Biochemist: The target is ribosome-recycling factor from Candidatus Azambacteria, possibly just one domain of it, and the binder is an antibody Fv.

Target sequence: MHQSELKHMREQMEKTVEHFKSETASLRTGRASPALVEGIVVEYYGQTMPLVQVASISSPSSQMLVIQPWDKNALEPIQKAILQSPLGIAPIVDKDIIRLTLPSLTEERRAGLIKLLDQKVEEARIAIRQEREDAMRKVQKMKEEGTLREDDFFKVKTEIQKIVDEFNNDKIKMLRDKKEKEIMTV

Starting binder: VH: EVQLQQSGPGLVKPSQTLSLTCAISGDSIDFVFNIWNWIRQSPSRGLEWLGRTYYDEKWKNDYAVSVKSRITINPDTSKNQFSLQLNSVTPEDTAVYYCARGRAINVWNPGASTIDVWGQGTMVTVSS VL: QAVVTQPASVSGSPGQSITISCTGTSSNIGGYNYVSWYQQHPGKAPKLIIYEVSKRPSGISYRFSGSKSGNTASLTISGLQAEDEANYYCSSYTGGYSFGGGTKVTVL

This is the structural model for those sequences.
């Protein structure tokens, strides 16, 4: 009975972690790398396929990607796919290639990214706290109604806190620290 | 916890200047990913973006074509506020005016933003 | 000057799913993924519910979802509830913002 409440709380907290990952994905701060664009889906001759399958992708400098389609008829589909992607960089077509120039990351922008990251961390921690409060309310009600023994109530409270600490420290904090390192090594 | 508090007169005579101010709390006007907008809404026109100001190495302004000859948006970093001035108003400028925060979508395109926080709105009537 | 077009109204019964369209051109909706959706209750400021076509801000119910196909963006509200009765606006960004004319959602 109380195990289903713990399972539900954990499921909601996993949704919070996935949302946090999604919200921080746009905080990309790296050198130009083919990995930034390889998975962009291109619609080409009525089929959808990843960019890496229709073009060669190179990084001649830390701020530039060059995409060379093996078929020049893929130029417009690739340009459209890049424009529709969340990357947010306007491709420049130069004859038979596409160039992507990444903007320079200033110290001010780097500090700003850390601030945005920490705002997203706080939002995630608030959501985790809310799921904890919801679970605690239900478990407290089970104790008051007599469907949960007093010693089991204390065990459940301890387990709830252990799960909260896992999500805050082993998931959210770990993801935050990884993203911070990514921001700082640009 | 970010709040935008608007102030300014609700009645302006034709041919005069509409002036509104938006005070920011819980955020900094010069934060590099913040973009500060003015938007208005009327029953006949719906929502209409007027313009913005934002800091990207320097203060920049973008104005909607429909009002660009009459609009000025100014930041005031010392007061953590920004303002709207709309010159030569007519009754067609009657609307609810909103200030709004845009948050830059990513680092690659700082001008591209999502409008995510709105002020309370100020009804401005242009009438004699 | 609505650069993007929405239906004037959509209605549904509680528990039903409804979809609101936002139709533009290849120059805005089709070419860019900067589509947002706003909910506005009477007398209130608009509230962001979807951004970048399909992303949901913190605190927005997963009953709201967004998608795009060609030059048309769509907002879907599943499990329709009475509080969903409001006006809904799409927006596109291509160097400035264009808002749709709004769609009044009525919950029957």
């Amino acid at each position: 009975m109380h195990q289903s409440e713990l399972k539900h709380m954990r499921e909601q907290m996993e949704k919070t972690v996935e949302h946090f990952k999604s919200e921080t994905a746009s905080l990309r701060t790296g050198r130009a790398s083919p990995a930034l664009v390889e998975g962009i889906v291109v619609e080409y001759y009525g089929q959808t396929m990843p960019l890496v399958q229709v073009a060669s992708i190179s990084s001649p400098s830390s701020q530039m990607l060059v995409i060379q389609p093996w078929d020049k008829n893929a130029l417009e589909p690739i340009q459209k796919a890049i424009l529709q992607s969340p990357l947010g960089i306007a491709p420049i077509v130069d004859k038979d290639i596409i160039r992507l120039t990444l903007p320079s990351l200033t110290e001010e922008r780097r500090a700003g990214l850390i601030k945005l990251l920490d705002q997203k961390v706080e939002e995630a921690r608030i959501a985790i706290r809310q799921e904890r409060e919801d679970a605690m309310r239900k478990v407290q009600k089970m104790k008051e109604e007599g469907t949960l023994r007093e010693d089991d109530f204390f065990k459940v409270k301890t387990e709830i806190q252990k799960i909260v600490d896992e999500f805050n420290n082993d998931k959210i904090k770990m993801l935050r620290d990884k993203k911070e390192k990514e921001i700082m090594t640009v | 916890e970010v709040q935008l508090q608007q102030s300014g007169p609700g009645l302006v005579k034709p041919s005069q200047t509409l002036s509104l101010t938006c005070a920011i709390s819980g955020d900094s006007i010069d934060f590099v990913f913040n973009i500060w907008n003015w938007i208005r809404q009327s029953p006949s026109r719906g929502l209409e973006w007027l313009g913005r100001t934002y800091y990207d190495e320097k203060w920049k302004n973008d104005y909607a074509v429909s009002v660009k000859s009459r609009i000025t948006i100014n930041p005031d970093t010392s007061k953590n506020q920004f303002s709207l001035q709309l010159n030569s108003v007519t009754p067609e400028d009657t609307a609810v005016y909103y200030c709004a925060r845009g948050r830059a979508i990513n680092v690659w395109n700082p001008g591209a933003s999502t409008i995510d926080v709105w002020g309370q709105g100020t009804m401005v009537t242009v009438s004699s | 000057q609505a650069v993007v077009t929405q239906p004037a109204s959509v209605s549904g019964s509680p528990g039903q799913s409804i979809t609101i369209s936002c139709t533009g051109t290849s120059s805005n909706i089709g070419g860019y993924n900067y589509v947002s959706w706003y909910q506005q209750h009477p007398g209130k400021a608009p509230k962001l519910i979807i951004y970048e076509v399909s992303k949901r801000p913190s605190g927005i119910s997963y009953r709201f979802s967004g998608s795009k196909s060609g030059n048309t963006a769509s907002l879907t509200i599943s499990g329709l509830q009475a509080e969903d009765e409001a006006n809904y606006y799409c927006s596109s960004y291509t160097g400035g913002y264009s808002f749709g004319g709004g769609t009044k959602v009525t919950v029957l």

Where does the antibody sit?

Structural biologist: Against a helical face carrying R109, L113 and L116, and beside loops carrying R28, P86, L87 and P103. Every structure and outcome here is computed, not measured. Binder residues are marked HC or LC for heavy or light chain, and unmarked ones are the target's. Numbering runs sequentially along each chain. Each trial is compared with the reference, the best design so far.

Biochemist: HC V107, in CDR-H3, touches L113 and makes a backbone hydrogen bond to R109. If we introduce V to I at position 107, what happens to binding?

Structural biologist: Predicted binding stays put. Isoleucine keeps the hydrogen bond and lies against G30 and L105 instead of L113, apparently an even trade. The reference stands.

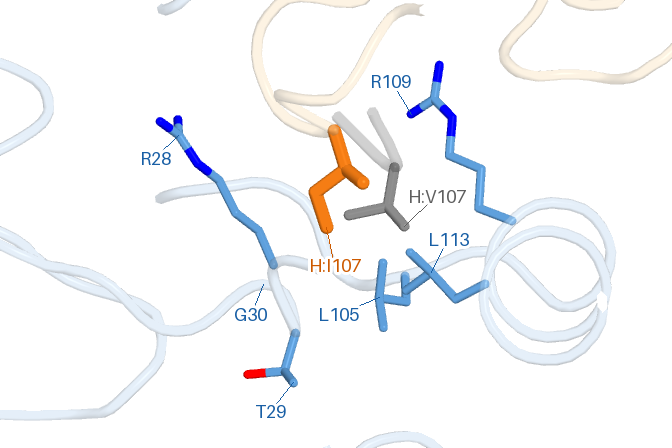
HC V to I at position 107 near G30, L105, R109 and L113, with the old side chain gray, the new one orange and target residues blue. Here and below, any dashes link polar atoms that lie close in one sampled model; some don't hold up in repeat predictions, and the text doesn't count them.

Biochemist: LC G31, in CDR-L1, has no steady target contact. With G to S at position 31, is binding better or worse?

Structural biologist: Neither, it's predicted to be about the same. Serine reaches V41, but so small a contact probably adds little. We keep glycine.

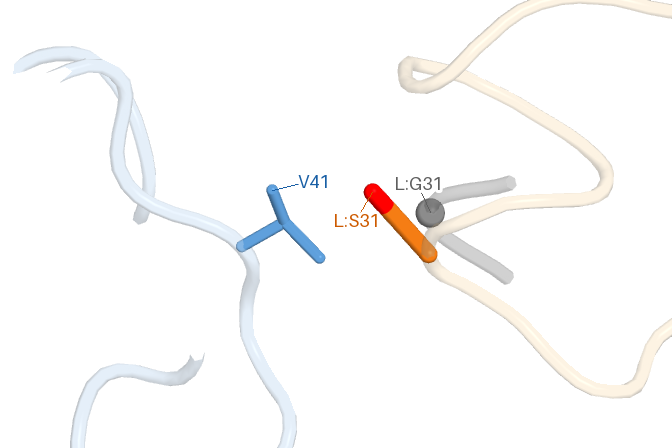
LC G to S at position 31 near V41, with the old binder overlaid on the new pose.

Biochemist: HC N106, in CDR-H3, only grazes P86 and L87. Does N to F at position 106 make a weaker or stronger partner?

Structural biologist: Much stronger, the predictions say. Phenylalanine rests on L87, while HC V107 gains R28, HC W108 hydrogen-bonds to the L87 backbone, and LC Y93 meets P86. An aromatic ring likely suits this nonpolar patch better than a polar amide. This becomes the reference.

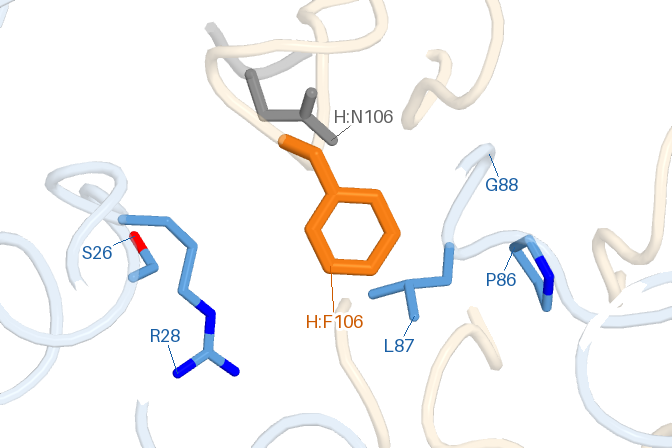
HC N to F at position 106, with R28, P86 and L87.

Biochemist: HC P110 brushes R109, and LC Y34 sits against P86. What do P to M at HC position 110 and Y to I at LC position 34 do together?

Structural biologist: Predicted binding increases. Each new residue keeps much the same contact. Nearby, HC F106 gains R28, and HC N109 and LC Y32 hydrogen-bond to the backbones of L87 and L36 respectively, although HC W108 loses packing with L87 and LC Y93 leaves P86. The loops may settle better, but neither substitution can be credited alone. Both carry forward.

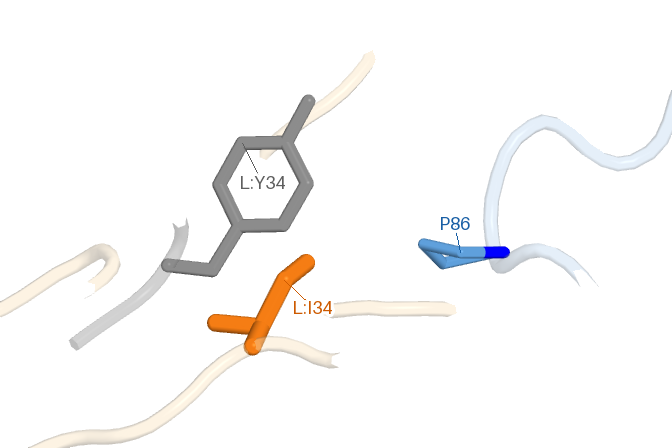
LC Y to I at position 34, beside P86.

Biochemist: HC V32, in CDR-H1, contacts E108 and R109, and HC F106 contacts R28, P86 and L87. Is binding better or worse with V to L at position 32 plus F to W at position 106?

Structural biologist: Worse; modelled binding drops. Both larger residues keep their partners, while contacts elsewhere shuffle, with LC Y32 losing G39, for example. Extra bulk may nudge the loops, but the contacts don't identify a culprit. Neither is kept.

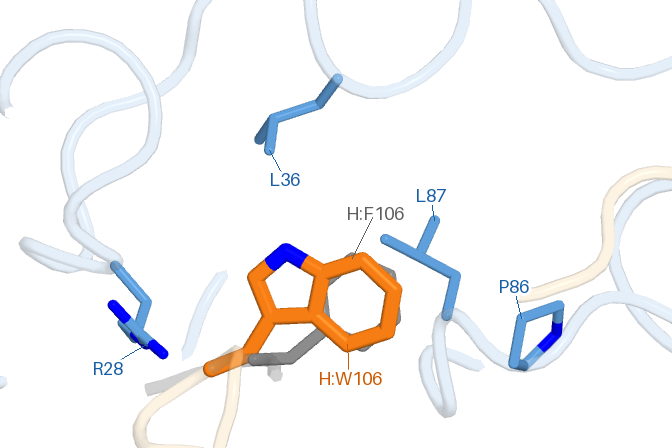
HC F to W at position 106, with R28, L36, P86 and L87.

Biochemist: HC V107 now touches R28, L105 and L113, and still bonds to R109. Does V to P at position 107 weaken or strengthen the pairing?

Structural biologist: It strengthens it, in the predictions. Proline keeps those contacts and adds T29, though LC S58 loses a hydrogen bond to E23. Its ring restricts the backbone and may hold CDR-H3 in a shape that fits. This is the new reference.

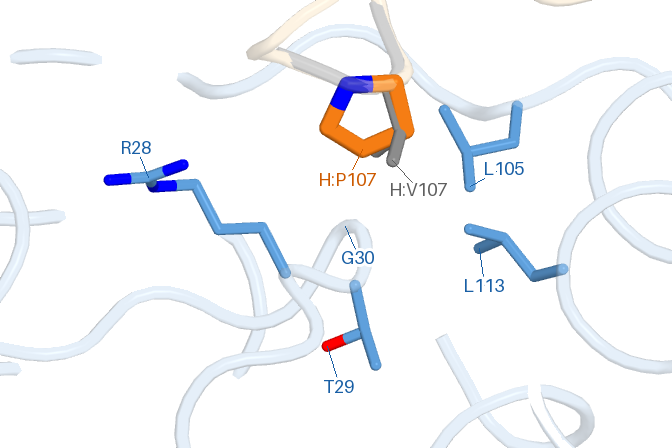
HC V to P at position 107, with R28, T29, L105 and L113.

Biochemist: HC I105 makes a backbone hydrogen bond to R28. What happens with I to V at position 105?

Structural biologist: Computed binding holds steady. Valine makes the same bond, which presumably doesn't depend on the missing carbon. Isoleucine stays.

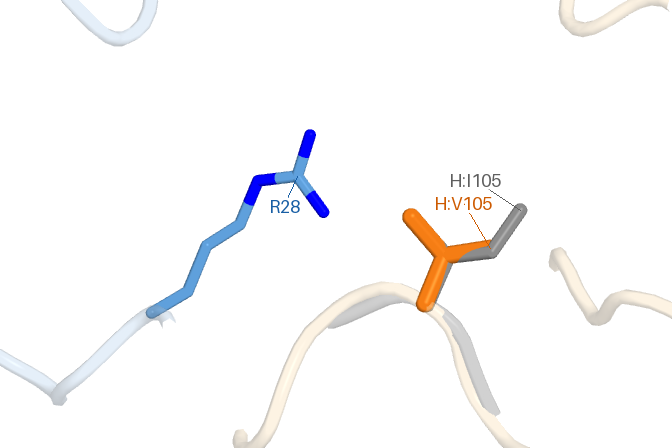
HC I to V at position 105, beside R28.

Biochemist: HC P107 touches R28, T29, L105 and L113, and LC I34 touches P86. Do we fare better or worse with P to V at HC position 107 and I to Y at LC position 34?

Structural biologist: Worse; binding is predicted to fall. Valine loses T29, while tyrosine still meets P86. HC F106 trades R28 and P86 for L36, and LC Y32 loses its bond to L36. Giving up proline probably contributes, since it beat valine on its own, but tyrosine's share is unclear. The reference stands.

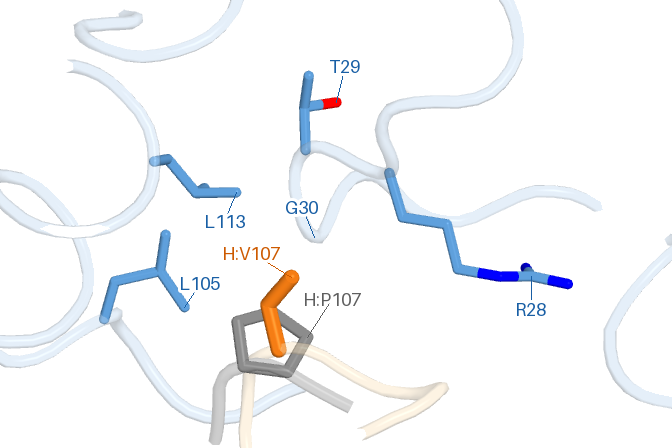
HC P to V at position 107, with R28, T29, L105 and L113.

Biochemist: Back to HC V32, against E108 and R109. Is the variant with V to P at position 32 weaker or stronger?

Structural biologist: Apparently neither, by prediction. Proline touches the same residues, so it seems an adequate stand-in. We keep valine.

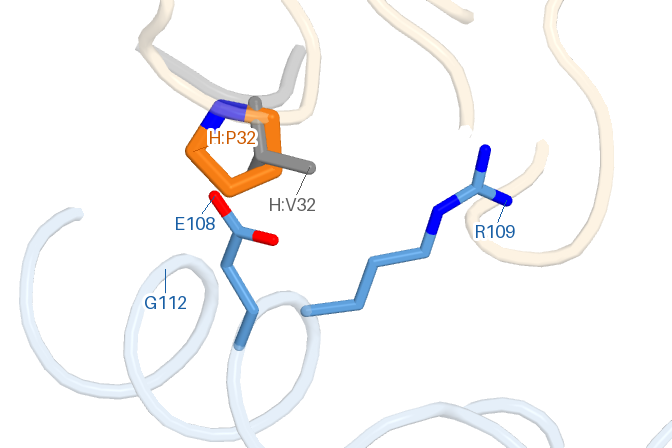
HC V to P at position 32, with E108, R109 and G112.

Biochemist: LC Y32 hydrogen-bonds to the L36 backbone and spreads over L36, G39, I40, S85, P86 and L87. What does Y to A at position 32 do to binding?

Structural biologist: Predicted binding stays where it is. Alanine retains only I40, while HC W108 gains packing with L87 and a backbone bond to R109. That may compensate, or the tyrosine may contribute less than its footprint suggests. The reference is unchanged.

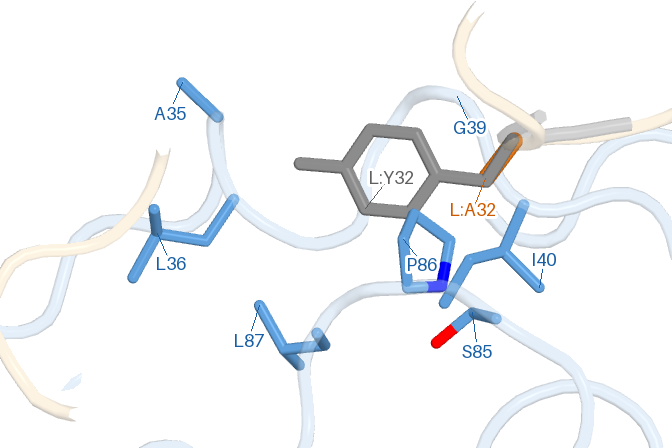
LC Y to A at position 32, with L36, G39, I40, S85, P86 and L87.

Biochemist: HC V32 still lies against E108 and R109. Is V to N at position 32 better or worse?

Structural biologist: Neither, the computed result is about level. Asparagine hydrogen-bonds to the E108 backbone and uses its own backbone to bond with R109. HC R103 gains L116 and Q119, while HC I105 loses its bond to R28 and HC M110 leaves R109. This spot seems to accept polar or nonpolar contacts. Valine remains.

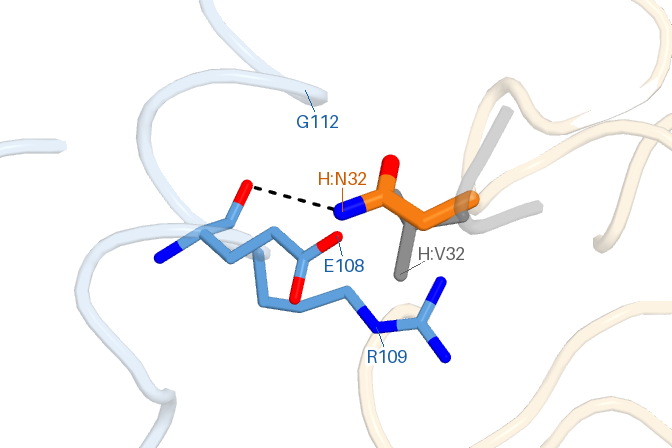
HC V to N at position 32, with E108, R109 and G112.

Biochemist: HC P107 sits among R28, T29, L105 and L113, bonded to R109. Does P to L at position 107 give a weaker or stronger partner?

Structural biologist: Weaker, the modelling suggests. Leucine keeps all those contacts, but HC W108 loses G30 and HC M110 loses R109. Proline's advantage therefore probably lies in its compact shape and backbone restraint more than in which residues it reaches. It stays.

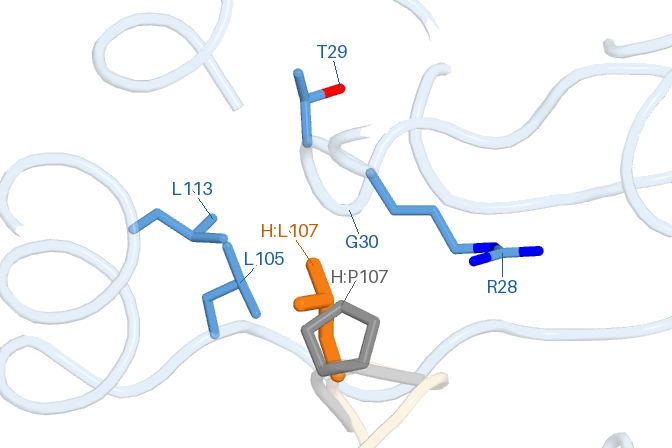
HC P to L at position 107, with R28, T29, G30, L105 and L113.

Biochemist: LC Y32 has that broad footprint and its bond to L36. What if we introduce Y to F at position 32?

Structural biologist: Expected binding is much the same. Without the hydroxyl the bond goes, and the ring touches just I40, S85 and P86. As with alanine, the bond looks dispensable. We keep tyrosine.

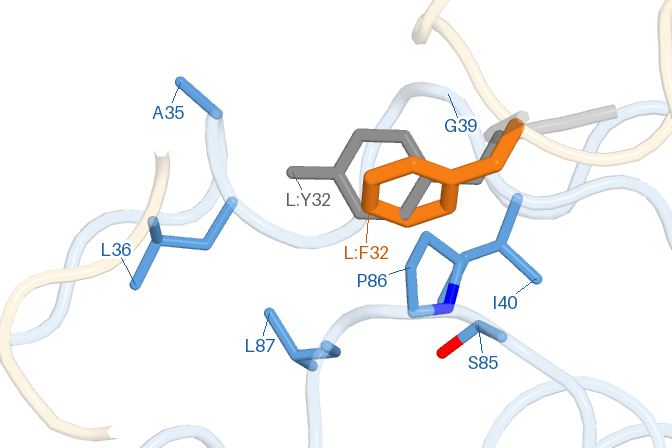
LC Y to F at position 32, with L36, I40, S85 and P86.

Biochemist: HC F106 contacts R28, P86 and L87, and LC G31 now skims G39 and V41. Is binding better or worse with F to N at HC position 106 and G to S at LC position 31?

Structural biologist: Worse; predicted binding declines. Asparagine hydrogen-bonds to R28 but gives up P86 and L87, and serine only brushes I40 and V41. HC I105 and LC Y32 also lose their hydrogen bonds. Losing the ring is the likelier cause, since on the starting design this serine was neutral and phenylalanine helped greatly. Neither is kept.

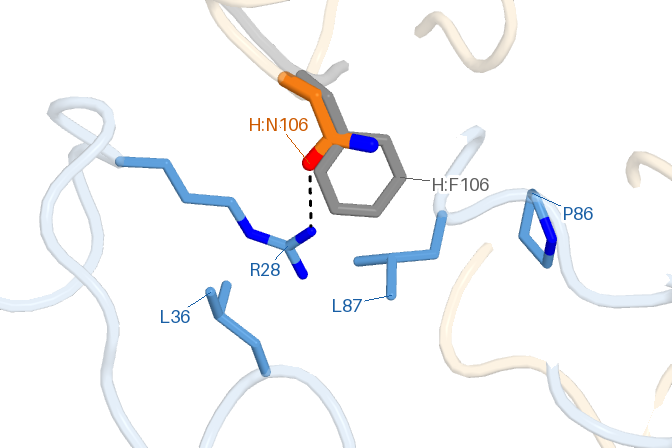
HC F to N at position 106, with R28, P86 and L87.

Biochemist: LC S26, in CDR-L1, makes no lasting target contact. Is the binder weaker or stronger with S to E at position 26?

Structural biologist: Neither, as far as the predictions go. Glutamate finds no steady partner either, probably lying too far out to matter. Serine stays.

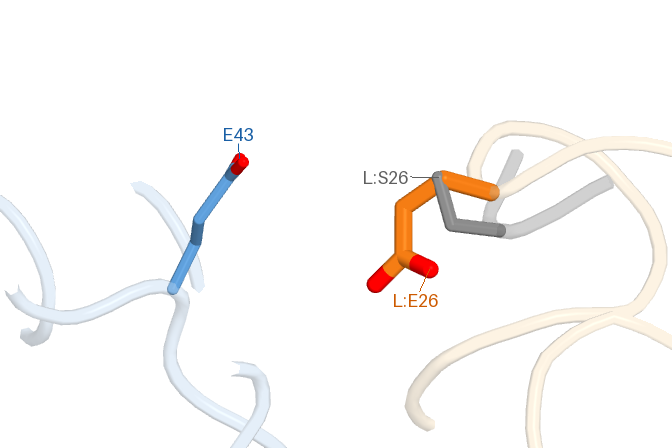
LC S to E at position 26, with E43.

Biochemist: And from that same unengaged LC serine, what happens with S to R at position 26?

Structural biologist: Modelled binding stays put. Arginine forms a salt bridge with E43 and a hydrogen bond to the V41 backbone. At the rim, such bonds may only repay the cost of shedding water and ordering a long side chain. The reference stands.

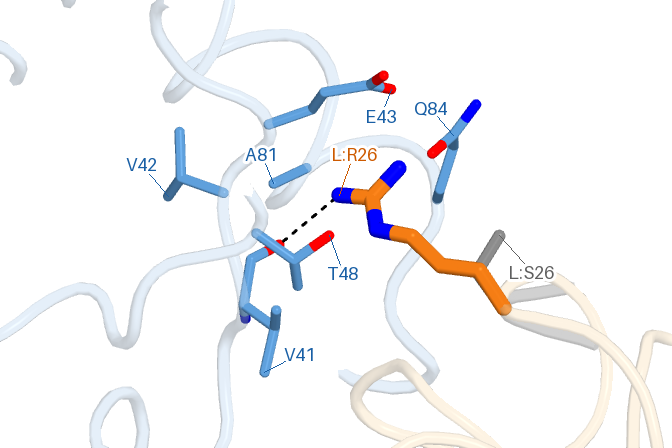
LC S to R at position 26, with V41 and E43.

Biochemist: HC F33, in CDR-H1, covers R109, G112, L113 and L116, while LC S58, in CDR-L2, grazes K120 and E123. Better or worse with F to S at HC position 33 and S to D at LC position 58?

Structural biologist: Worse; computed binding drops. Serine manages only a light touch on L116. Aspartate gains a hydrogen bond to H19 and a salt bridge with K120, but sits near the like charges of E23 and E123. Lost packing, repulsion or both could be responsible. Neither carries forward.

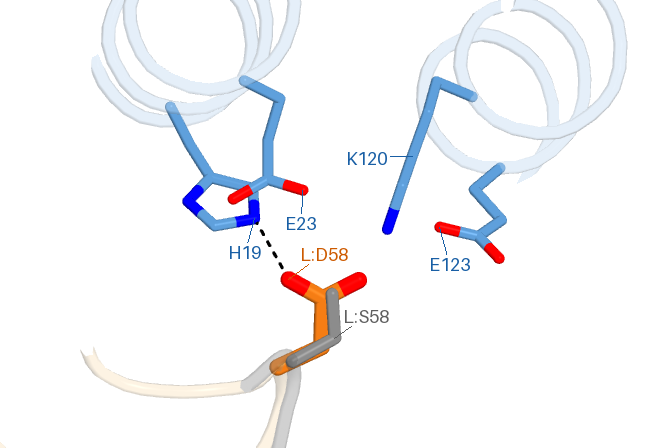
LC S to D at position 58, with H19, E23, K120 and E123.

Biochemist: Which design comes out best overall?

Structural biologist: The one combining HC F106, P107 and M110 with LC I34, predicted to bind far better than the start, with a confidently modelled interface.

Final binder: VH: EVQLQQSGPGLVKPSQTLSLTCAISGDSIDFVFNIWNWIRQSPSRGLEWLGRTYYDEKWKNDYAVSVKSRITINPDTSKNQFSLQLNSVTPEDTAVYYCARGRAIFPWNMGASTIDVWGQGTMVTVSS VL: QAVVTQPASVSGSPGQSITISCTGTSSNIGGYNIVSWYQQHPGKAPKLIIYEVSKRPSGISYRFSGSKSGNTASLTISGLQAEDEANYYCSSYTGGYSFGGGTKVTVL

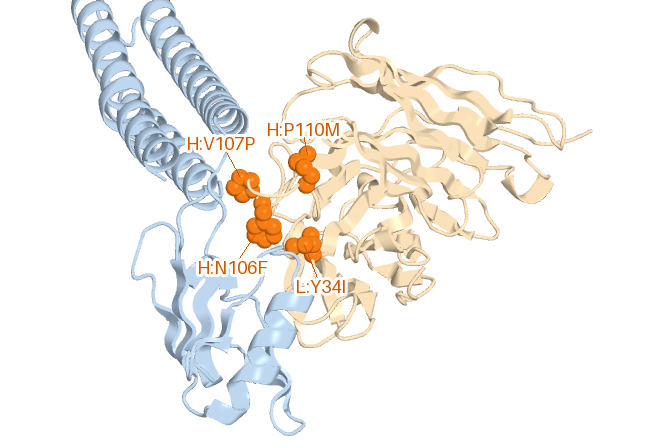
The final complex, with the target pale blue, the binder pale orange and side chains that differ from the start as orange spheres.

Biochemist: So what does this target want from a binder?

Structural biologist: The predictions favor a nonpolar, well-shaped CDR-H3. That means phenylalanine at HC position 106 against R28, P86 and L87, and proline at HC position 107 against R28, T29, L105 and L113. HC M110 and LC I34 help as a pair.

The modelled interface also rests on HC W108 among L36, I89, L102 and P103, on HC F31 and F33 along the helix, and on salt bridges from HC D56 to R109 and LC E52 to R28, though none of these is tested alone. HC position 32 and LC positions 26 and 32 tolerate variety, and extra polar bonds at HC position 32 or LC position 26 bring no predicted gain.

The predictions argue against asparagine at HC position 106, and against valine or leucine in place of HC P107. Less certainly, because each comes from a paired change, they disfavor enlarging HC V32 and F106 together, and shrinking HC F33 while placing an acid near E23 and E123.